# A minibinder against an actinomycete polyketide cyclase/dehydrase

The target is a polyketide cyclase/dehydrase/lipid transport protein from Actinomycetes.

Target sequence: MRSVVVCGPRGDEDVWDRYVRPARWPEWSPQIRSVDYPAETLAASTSGIVHGPAGLRVEFEVLDVVEQAAVRSWSWSVSAAGLRMHLRHTVEAAGTGTKTGLTVSGFAPAVLGYLPIARLALHRLVS

Starting binder: FEEFFEFLAEEGIDEEEVKLIKYFYEIIYLAQNAKSEEEFKEALYKFYKALKRLYPDEADEVYEEFKEEFFEKAFGED

Predicted starting complex, target first:
């Protein structure tokens, strides 16, 4: 299991909106080209597909979404070529900006390969 | 494909980390496109070299886990 914490000046309401609207993911995630998802906002026990560079296809399932708390969070399970990871995102206010966290667990090679991309994406998310 | 990794490098991701990411993506691409076992093994070795440079104490164990798990799922071998 690996964790990343990134802080930035973007307001926590906008950061949360960027997370829970999959259509917005390409705005800040450089590894995401588009998302196939059946709803406007994330809901527990829903599934979708992330399309990345060069036709990379990642299937995902949203596990939970906790919005009614001081620290908001959501988690999801992702799979590419049968290799699975579990991710938990947190968002909390930090002054006028945001402190965001990510915990990644699952298949160790995938986790280690993802961390640098995740750190860049989180920086863009809160900037 | 190359543009993505150039972008990562321009954003300040370390050269060895970019290599690790690139080789991981190549492995997933090969698995999703049913390429030959020889190409797949070559991609795995490149990934291992990058992994060894970045995580020298963990690389051997992680590499063996990747080989065993991935070959079983991709080619159906135990």
């Amino acid at each position: 299991m690996r964790s990343v914490v990134v802080c930035g000046p973007r307001g926590d309401e906008d950061v949360w909106d960027r997370y829970v609207r999959p259509a917005r993911w390409p705005e800040w995630s450089p590894q995401i080209r588009s998302v196939d998802y059946p709803a406007e906002t994330l809901a527990a026990s829903t599934s979708g597909i992330v399309h990345g560079p060069a036709g990379l296809r990642v299937e995902f399932e949203v596990l939970d979404v906790v919005e009614q708390a001081a620290v908001r969070s959501w988690s999801w399970s992702v799979s590419a070529a049968g290799l699975r990871m579990h991710l938990r995102h947190t968002v909390e206010a930090a002054g006028t900006g945001t402190k965001t966290g990510l915990t990644v667990s699952g298949f160790a090679p995938a986790v280690l390969g993802y961390l640098p991309i995740a750190r860049l994406a989180l920086h863009r998310l809160v900037s | 494909f190359e543009e993505f990794f150039e972008f990562l490098a321009e954003e300040g991701i370390d050269e060895e980390e970019v290599k690790l990411i690139k080789y991981f993506y190549e492995i997933i691409y090969l698995a999703q496109n049913a390429k030959s076992e020889e190409e797949f093994k070559e991609a795995l070795y490149k990934f291992y070299k990058a992994l060894k440079r970045l995580y020298p104490d963990e690389a051997d164990e992680v590499y063996e886990e990747f080989k065993e798990e991935f070959f079983e799922k991709a080619f159906g071998e135990d």

Every structure and every verdict on binding here comes from computation, not from experiment.

## Contacts along target residues 109 to 116

The first mutant carries E17S, in binder helix 2, where Glu17 rests against target Pro116. It ranks about level with the starting binder, which remains the working design. Serine still reaches the proline, so the longer, charged side chain seems dispensable.

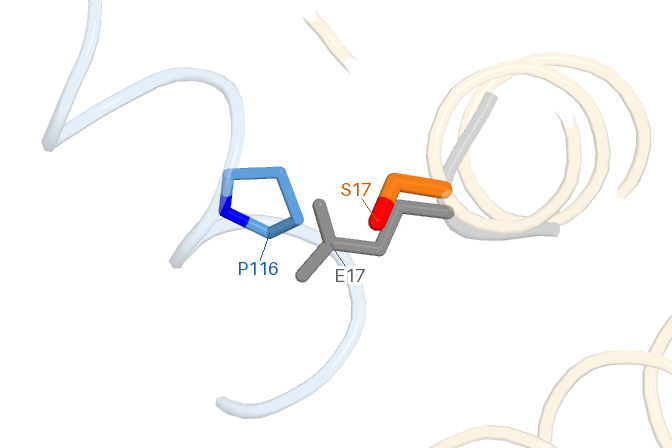
E17S beside target Pro116, with the old side chain gray, the new one orange and the target's residues blue. Here and below, any dashes link polar atoms that lie close in one sampled model; the description keeps to bonds found in a majority of the models.

V62N alters a binder loop residue that lies against target Pro109 and Leu112. The mutant ranks better and becomes the working design. Asn62 makes no lasting target contact and helix 4 sheds some of its own, while binder Phe1 gains target Pro53 and Leu56, and binder Leu20 meets target Gly113. The benefit may come from this reseating of the binder.

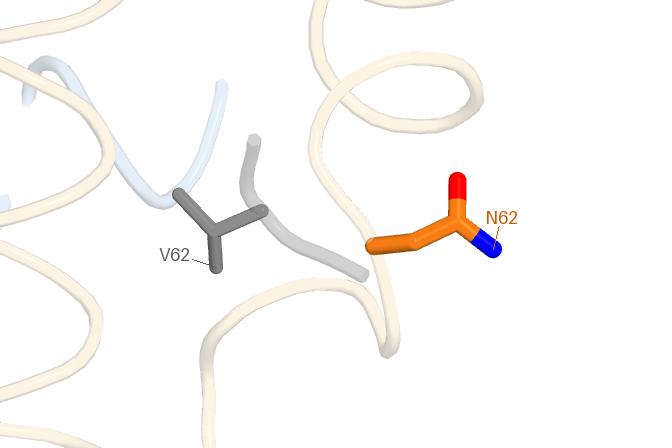
V62N, with the old binder superposed on the new pose and no target residue near enough to draw.

## The amino terminus and helix 4

Binder Phe1 now touches target Pro53, Ala54 and Leu56, and F1M replaces its ring with a flexible chain. The result is superior by the score and is carried forward. Methionine keeps Pro53 and Ala54 but adds no partner, so the contacts do not explain the gain.

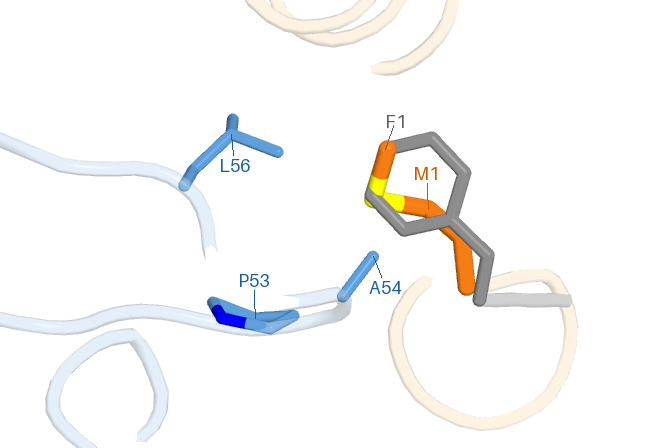
F1M with target Pro53, Ala54 and Leu56.

In helix 4, F70L changes a residue lying against target Leu83 and Phe107. This mutant ranks far worse. Leucine retains both partners, but binder Ile28, Tyr29 and Gln32 lose their packing with target Ala80, Ala54 and Arg57, respectively. The cost may therefore arise at a distance, in helix 2.

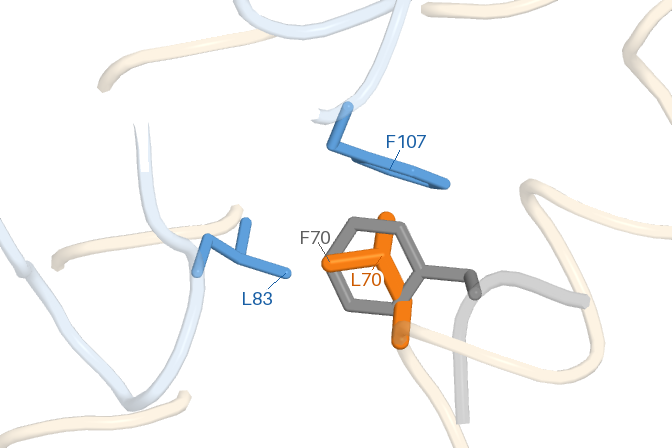
F70L with target Leu83 and Phe107.

E65L replaces a helix 4 glutamate that has no stable target contact in the working design. By the score, it is inferior. Leucine reaches target Phe107 and Pro109, yet the same helix 2 packing disappears, suggesting that the added nonpolar contact is a poor trade.

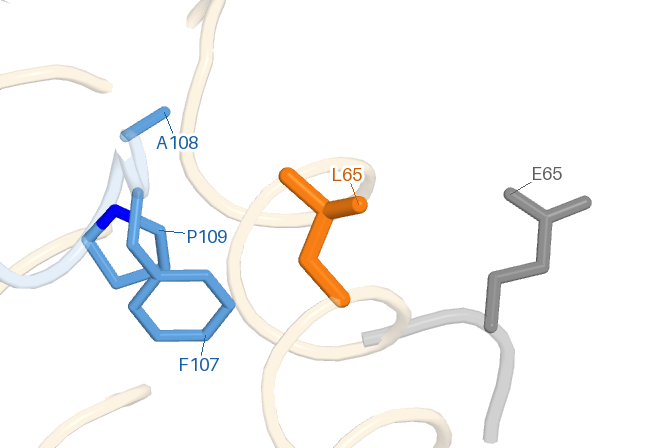
E65L with target Phe107, Ala108 and Pro109, the old binder superposed on the new pose.

## The aromatic side chains and their neighbours

Binder Tyr25, in helix 2, touches target Pro53, Leu56 and Ile117. With Y25L the ranking is essentially unchanged, and tyrosine stays. Leucine contacts only Leu56, so a smaller nonpolar group apparently suffices.

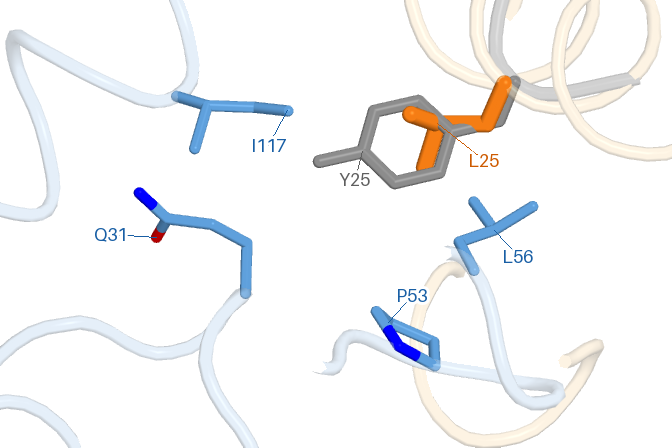
Y25L with target Gln31, Pro53, Leu56 and Ile117.

F70N puts a small amide in place of the ring that meets target Leu83 and Phe107. The mutant is greatly inferior by the score. Asparagine only grazes those residues, and binder Gln32, Lys73 and Ala74 lose packing too. A polar group is probably ill suited to this oily patch.

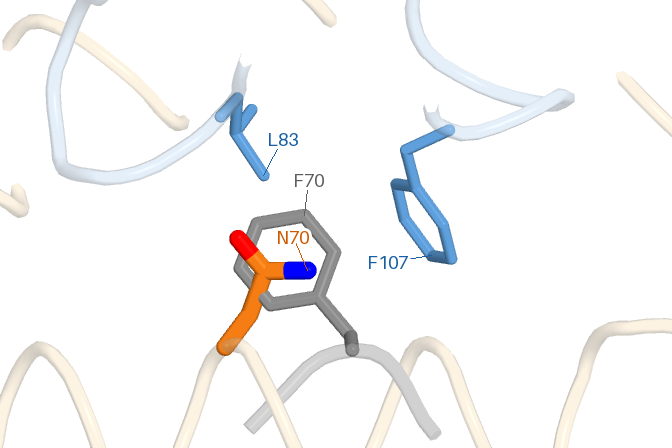
F70N with target Leu83 and Phe107.

Y55T shortens a binder loop residue that covers target Leu112. It ranks far worse. Threonine scarcely reaches the leucine, and packing by binder Tyr29, Gln32 and Ala74 also suffers, which suggests that the large side chain helps steady the wider interface.

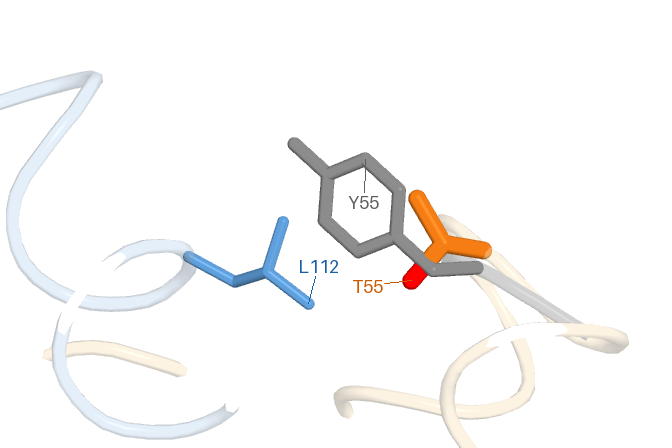
Y55T with target Leu112.

Binder Ala74, in helix 4, sits against target Leu83. Enlarging it through A74V makes little difference to the ranking, and the mutation is not kept. Valine touches the same leucine; there seems to be room for modest bulk, but no reward.

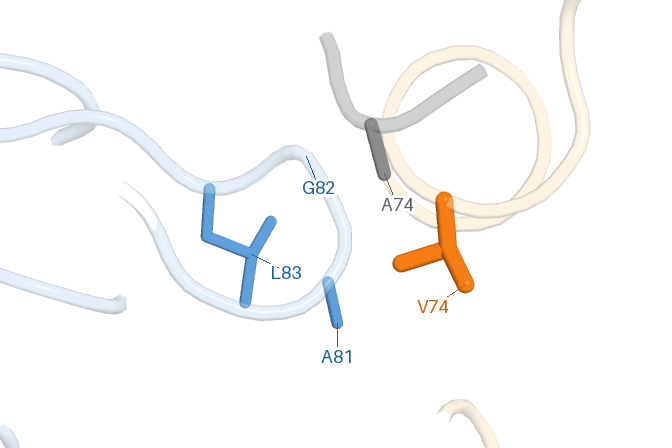
A74V with target Ala81, Gly82 and Leu83.

Y25K introduces a charge where the binder's tyrosine contacts target Pro53, Leu56 and Ile117. The mutant ranks far below the working design. Lysine keeps only Leu56, just as the tolerated leucine does, so the likely penalty is placing a charge among nonpolar groups.

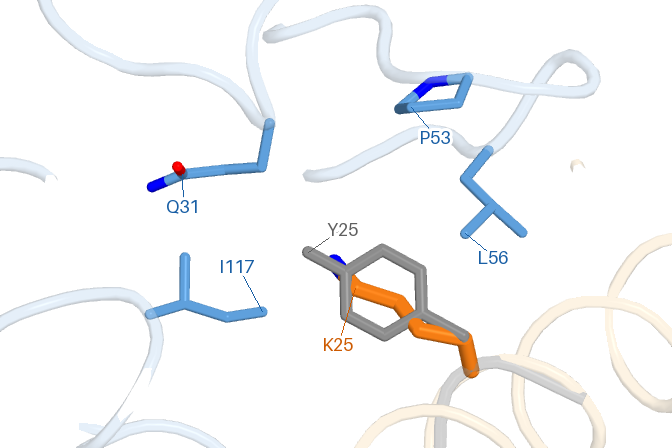
Y25K with target Gln31, Pro53, Leu56 and Ile117.

F70Y adds a hydroxyl to the ring beside target Leu83 and Phe107. It proves inferior by the score. Tyrosine touches Leu83 and target Ala81, hydrogen bonding to the latter's backbone, but leaves Phe107. The new bond may not repay the cost of taking a hydroxyl out of water.

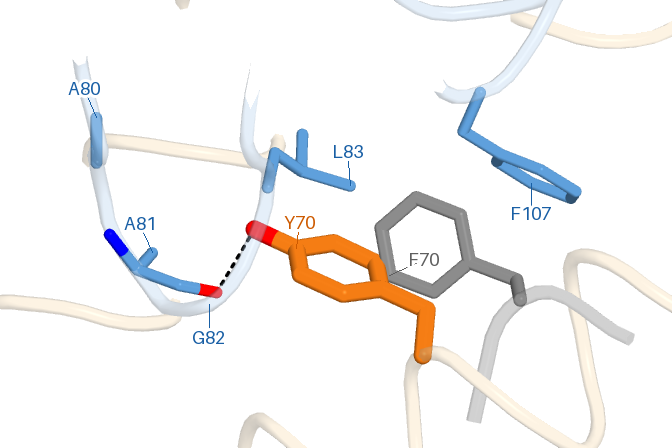
F70Y with target Ala80, Ala81, Gly82, Leu83 and Phe107.

With A74Y, a large ring replaces the methyl group on target Leu83. This ranks worse. Tyrosine lies against target Ala81 instead, and binder Gln32 loses its packing with target Arg57. The ring is perhaps too big for the alanine's place.

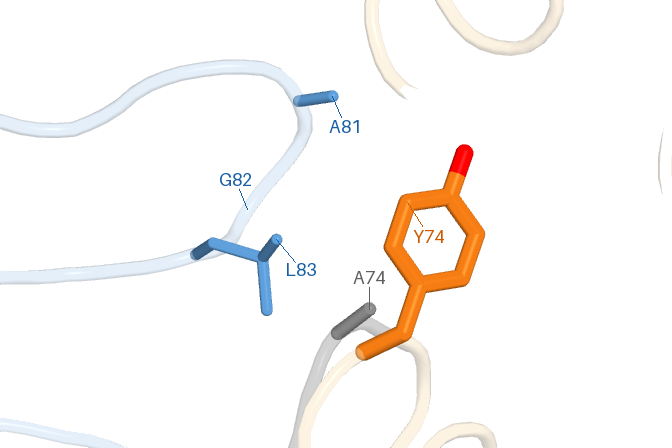
A74Y with target Ala81, Gly82 and Leu83.

## The face of helix 2

I21S substitutes a small polar residue for an isoleucine that contacts target Pro116 and Ile117. The mutant ranks better, and I21S joins V62N and F1M in the working design. Serine keeps Ile117 and hydrogen bonds to the backbone of target Gly113. Binder Leu8, Leu20 and Phe24 gain target Ile117, Leu112 and Leu83, respectively, although binder Met1 and Tyr25 leave target Pro53. A short side chain with a satisfied hydroxyl plausibly lets the surfaces settle closer.

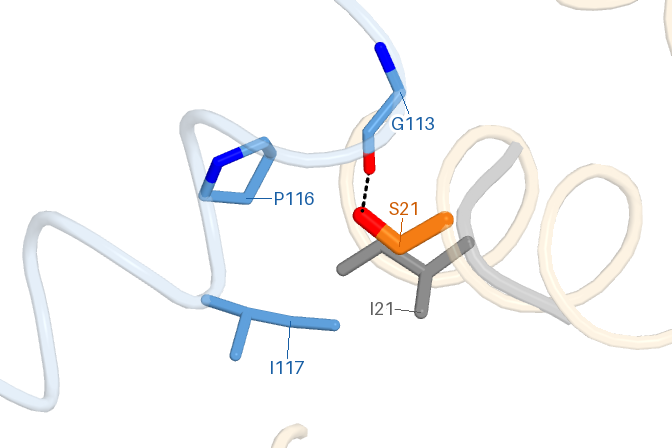
I21S with target Gly113, Pro116 and Ile117.

Y29W enlarges a ring that leans on target Ala54 and Leu56. The ranking hardly moves, so tyrosine is retained. Tryptophan adds a hydrogen bond to the backbone of Ala54 but gives up Leu56, and these changes may cancel.

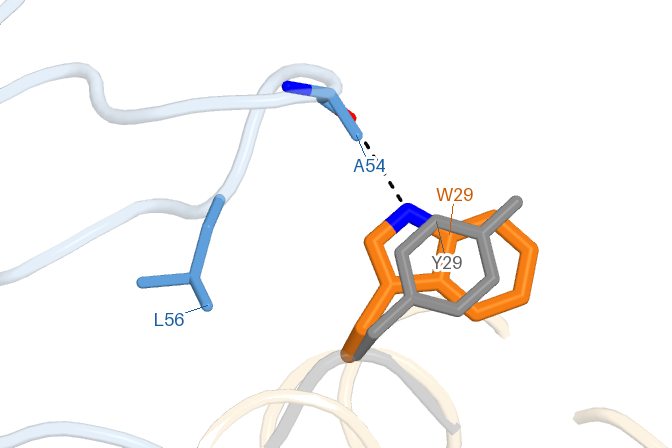
Y29W with target Ala54 and Leu56.

## Around target Leu83, Phe107 and Leu112

F70L is now made alongside binder Ser21, with the original ring still on target Leu83 and Phe107. The mutant is inferior by the score. Leucine holds only Leu83, and binder Ile28 again loses target Ala80, so disturbed helix 2 packing may again contribute.

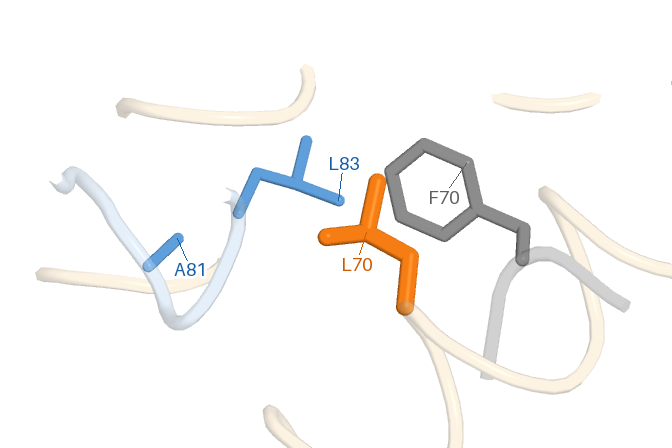
F70L with target Ala81 and Leu83, the old binder superposed on the new pose.

Y55L exchanges the tyrosine on target Leu112 for an aliphatic side chain. It ranks worse. Contact with Leu112 survives, though binder Phe24 loses target Leu83. Taken with the threonine mutant, this suggests that the site favors tyrosine's reach and broad face.

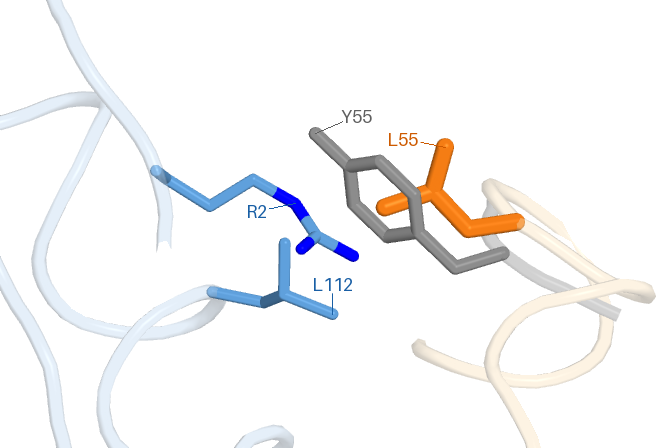
Y55L with target Arg2 and Leu112.

F70A removes the ring from target Leu83 and Phe107 altogether. The mutant ranks about the same as the working design, which keeps phenylalanine. Alanine still touches Leu83, while binder Asn62 finds target Ala108 and Pro109, and binder Glu65 takes up Phe107. A shifted pose may compensate, but the contacts do not fully explain why alanine is tolerated and leucine is not.

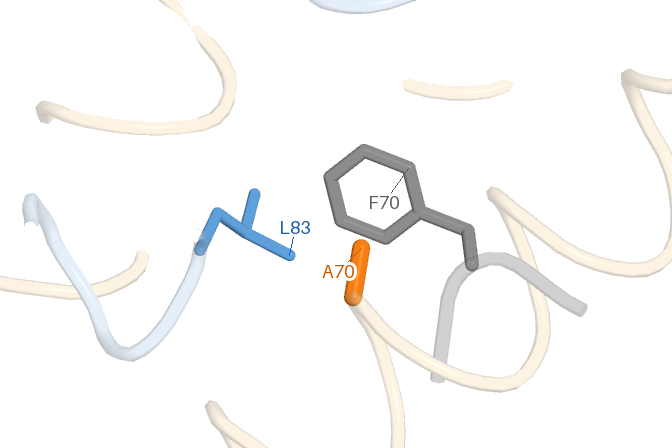
F70A with target Leu83, the old binder superposed on the new pose.

K73Y replaces a helix 4 lysine lying along target Phe107. It is neither superior nor inferior by the score, and is not adopted. Tyrosine touches target Leu83 and Phe107 and hydrogen bonds to the backbones of target Arg84 and Phe107. These bonds may simply replace ones made with water.

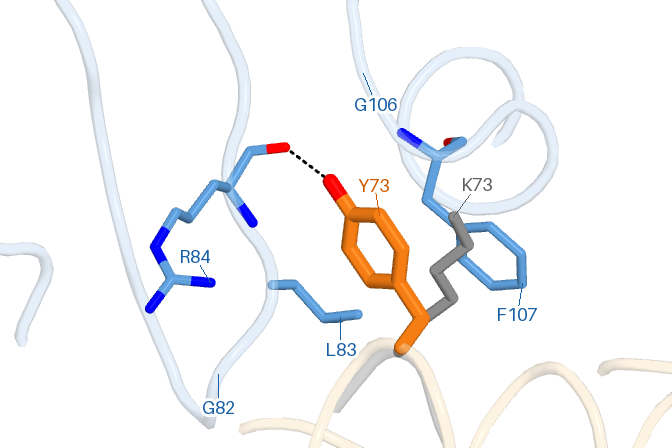
K73Y with target Gly82, Leu83, Arg84, Gly106 and Phe107.

## The interface as a whole

The best design combines F1M, I21S and V62N. It ranks far better than the starting binder, and its interface is predicted with confidence.

Final binder: MEEFFEFLAEEGIDEEEVKLSKYFYEIIYLAQNAKSEEEFKEALYKFYKALKRLYPDEADENYEEFKEEFFEKAFGED

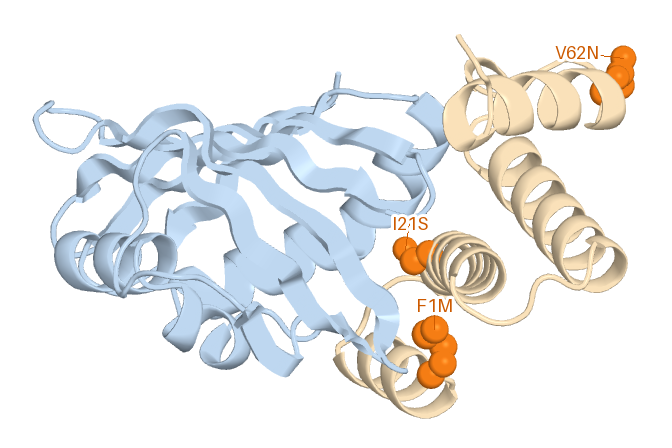
The final complex, target pale blue and binder pale orange, with the side chains changed from the start as orange spheres.

The predictions favor a broad, mostly nonpolar interface. Binder Phe4 and Phe7 cover target Pro30, while binder Phe47, Leu51 and Phe66 gather around target Pro109, and binder Glu58 forms a salt bridge with target Arg2; none of these positions is tested by mutation. In binder helix 2, Tyr25, Ile28 and Tyr29 meet target Leu56, and Gln32 hydrogen bonds to the backbone of target Arg57. Lost packing along this helix accompanies many of the inferior mutants.

At the binder positions tested, the predictions prefer methionine to phenylalanine at 1, asparagine to valine at 62, and at 21 a small serine that can bond to the backbone of target Gly113. They favor tyrosine at 55, an uncharged, hydrophobic side chain at 25, and a small one at 74. Position 70 takes phenylalanine or, at least alongside Ser21, alanine, while 17, 29 and 73 tolerate the alternatives tried.

The changes to avoid, by these predictions, are lysine at 25, shorter side chains at 55, leucine at 65, leucine or a polar group at 70, and a bulky ring at 74. Extra contacts from helix 4 bring no computed advantage in these mutants, and preserving the fit of helix 2 appears to matter more.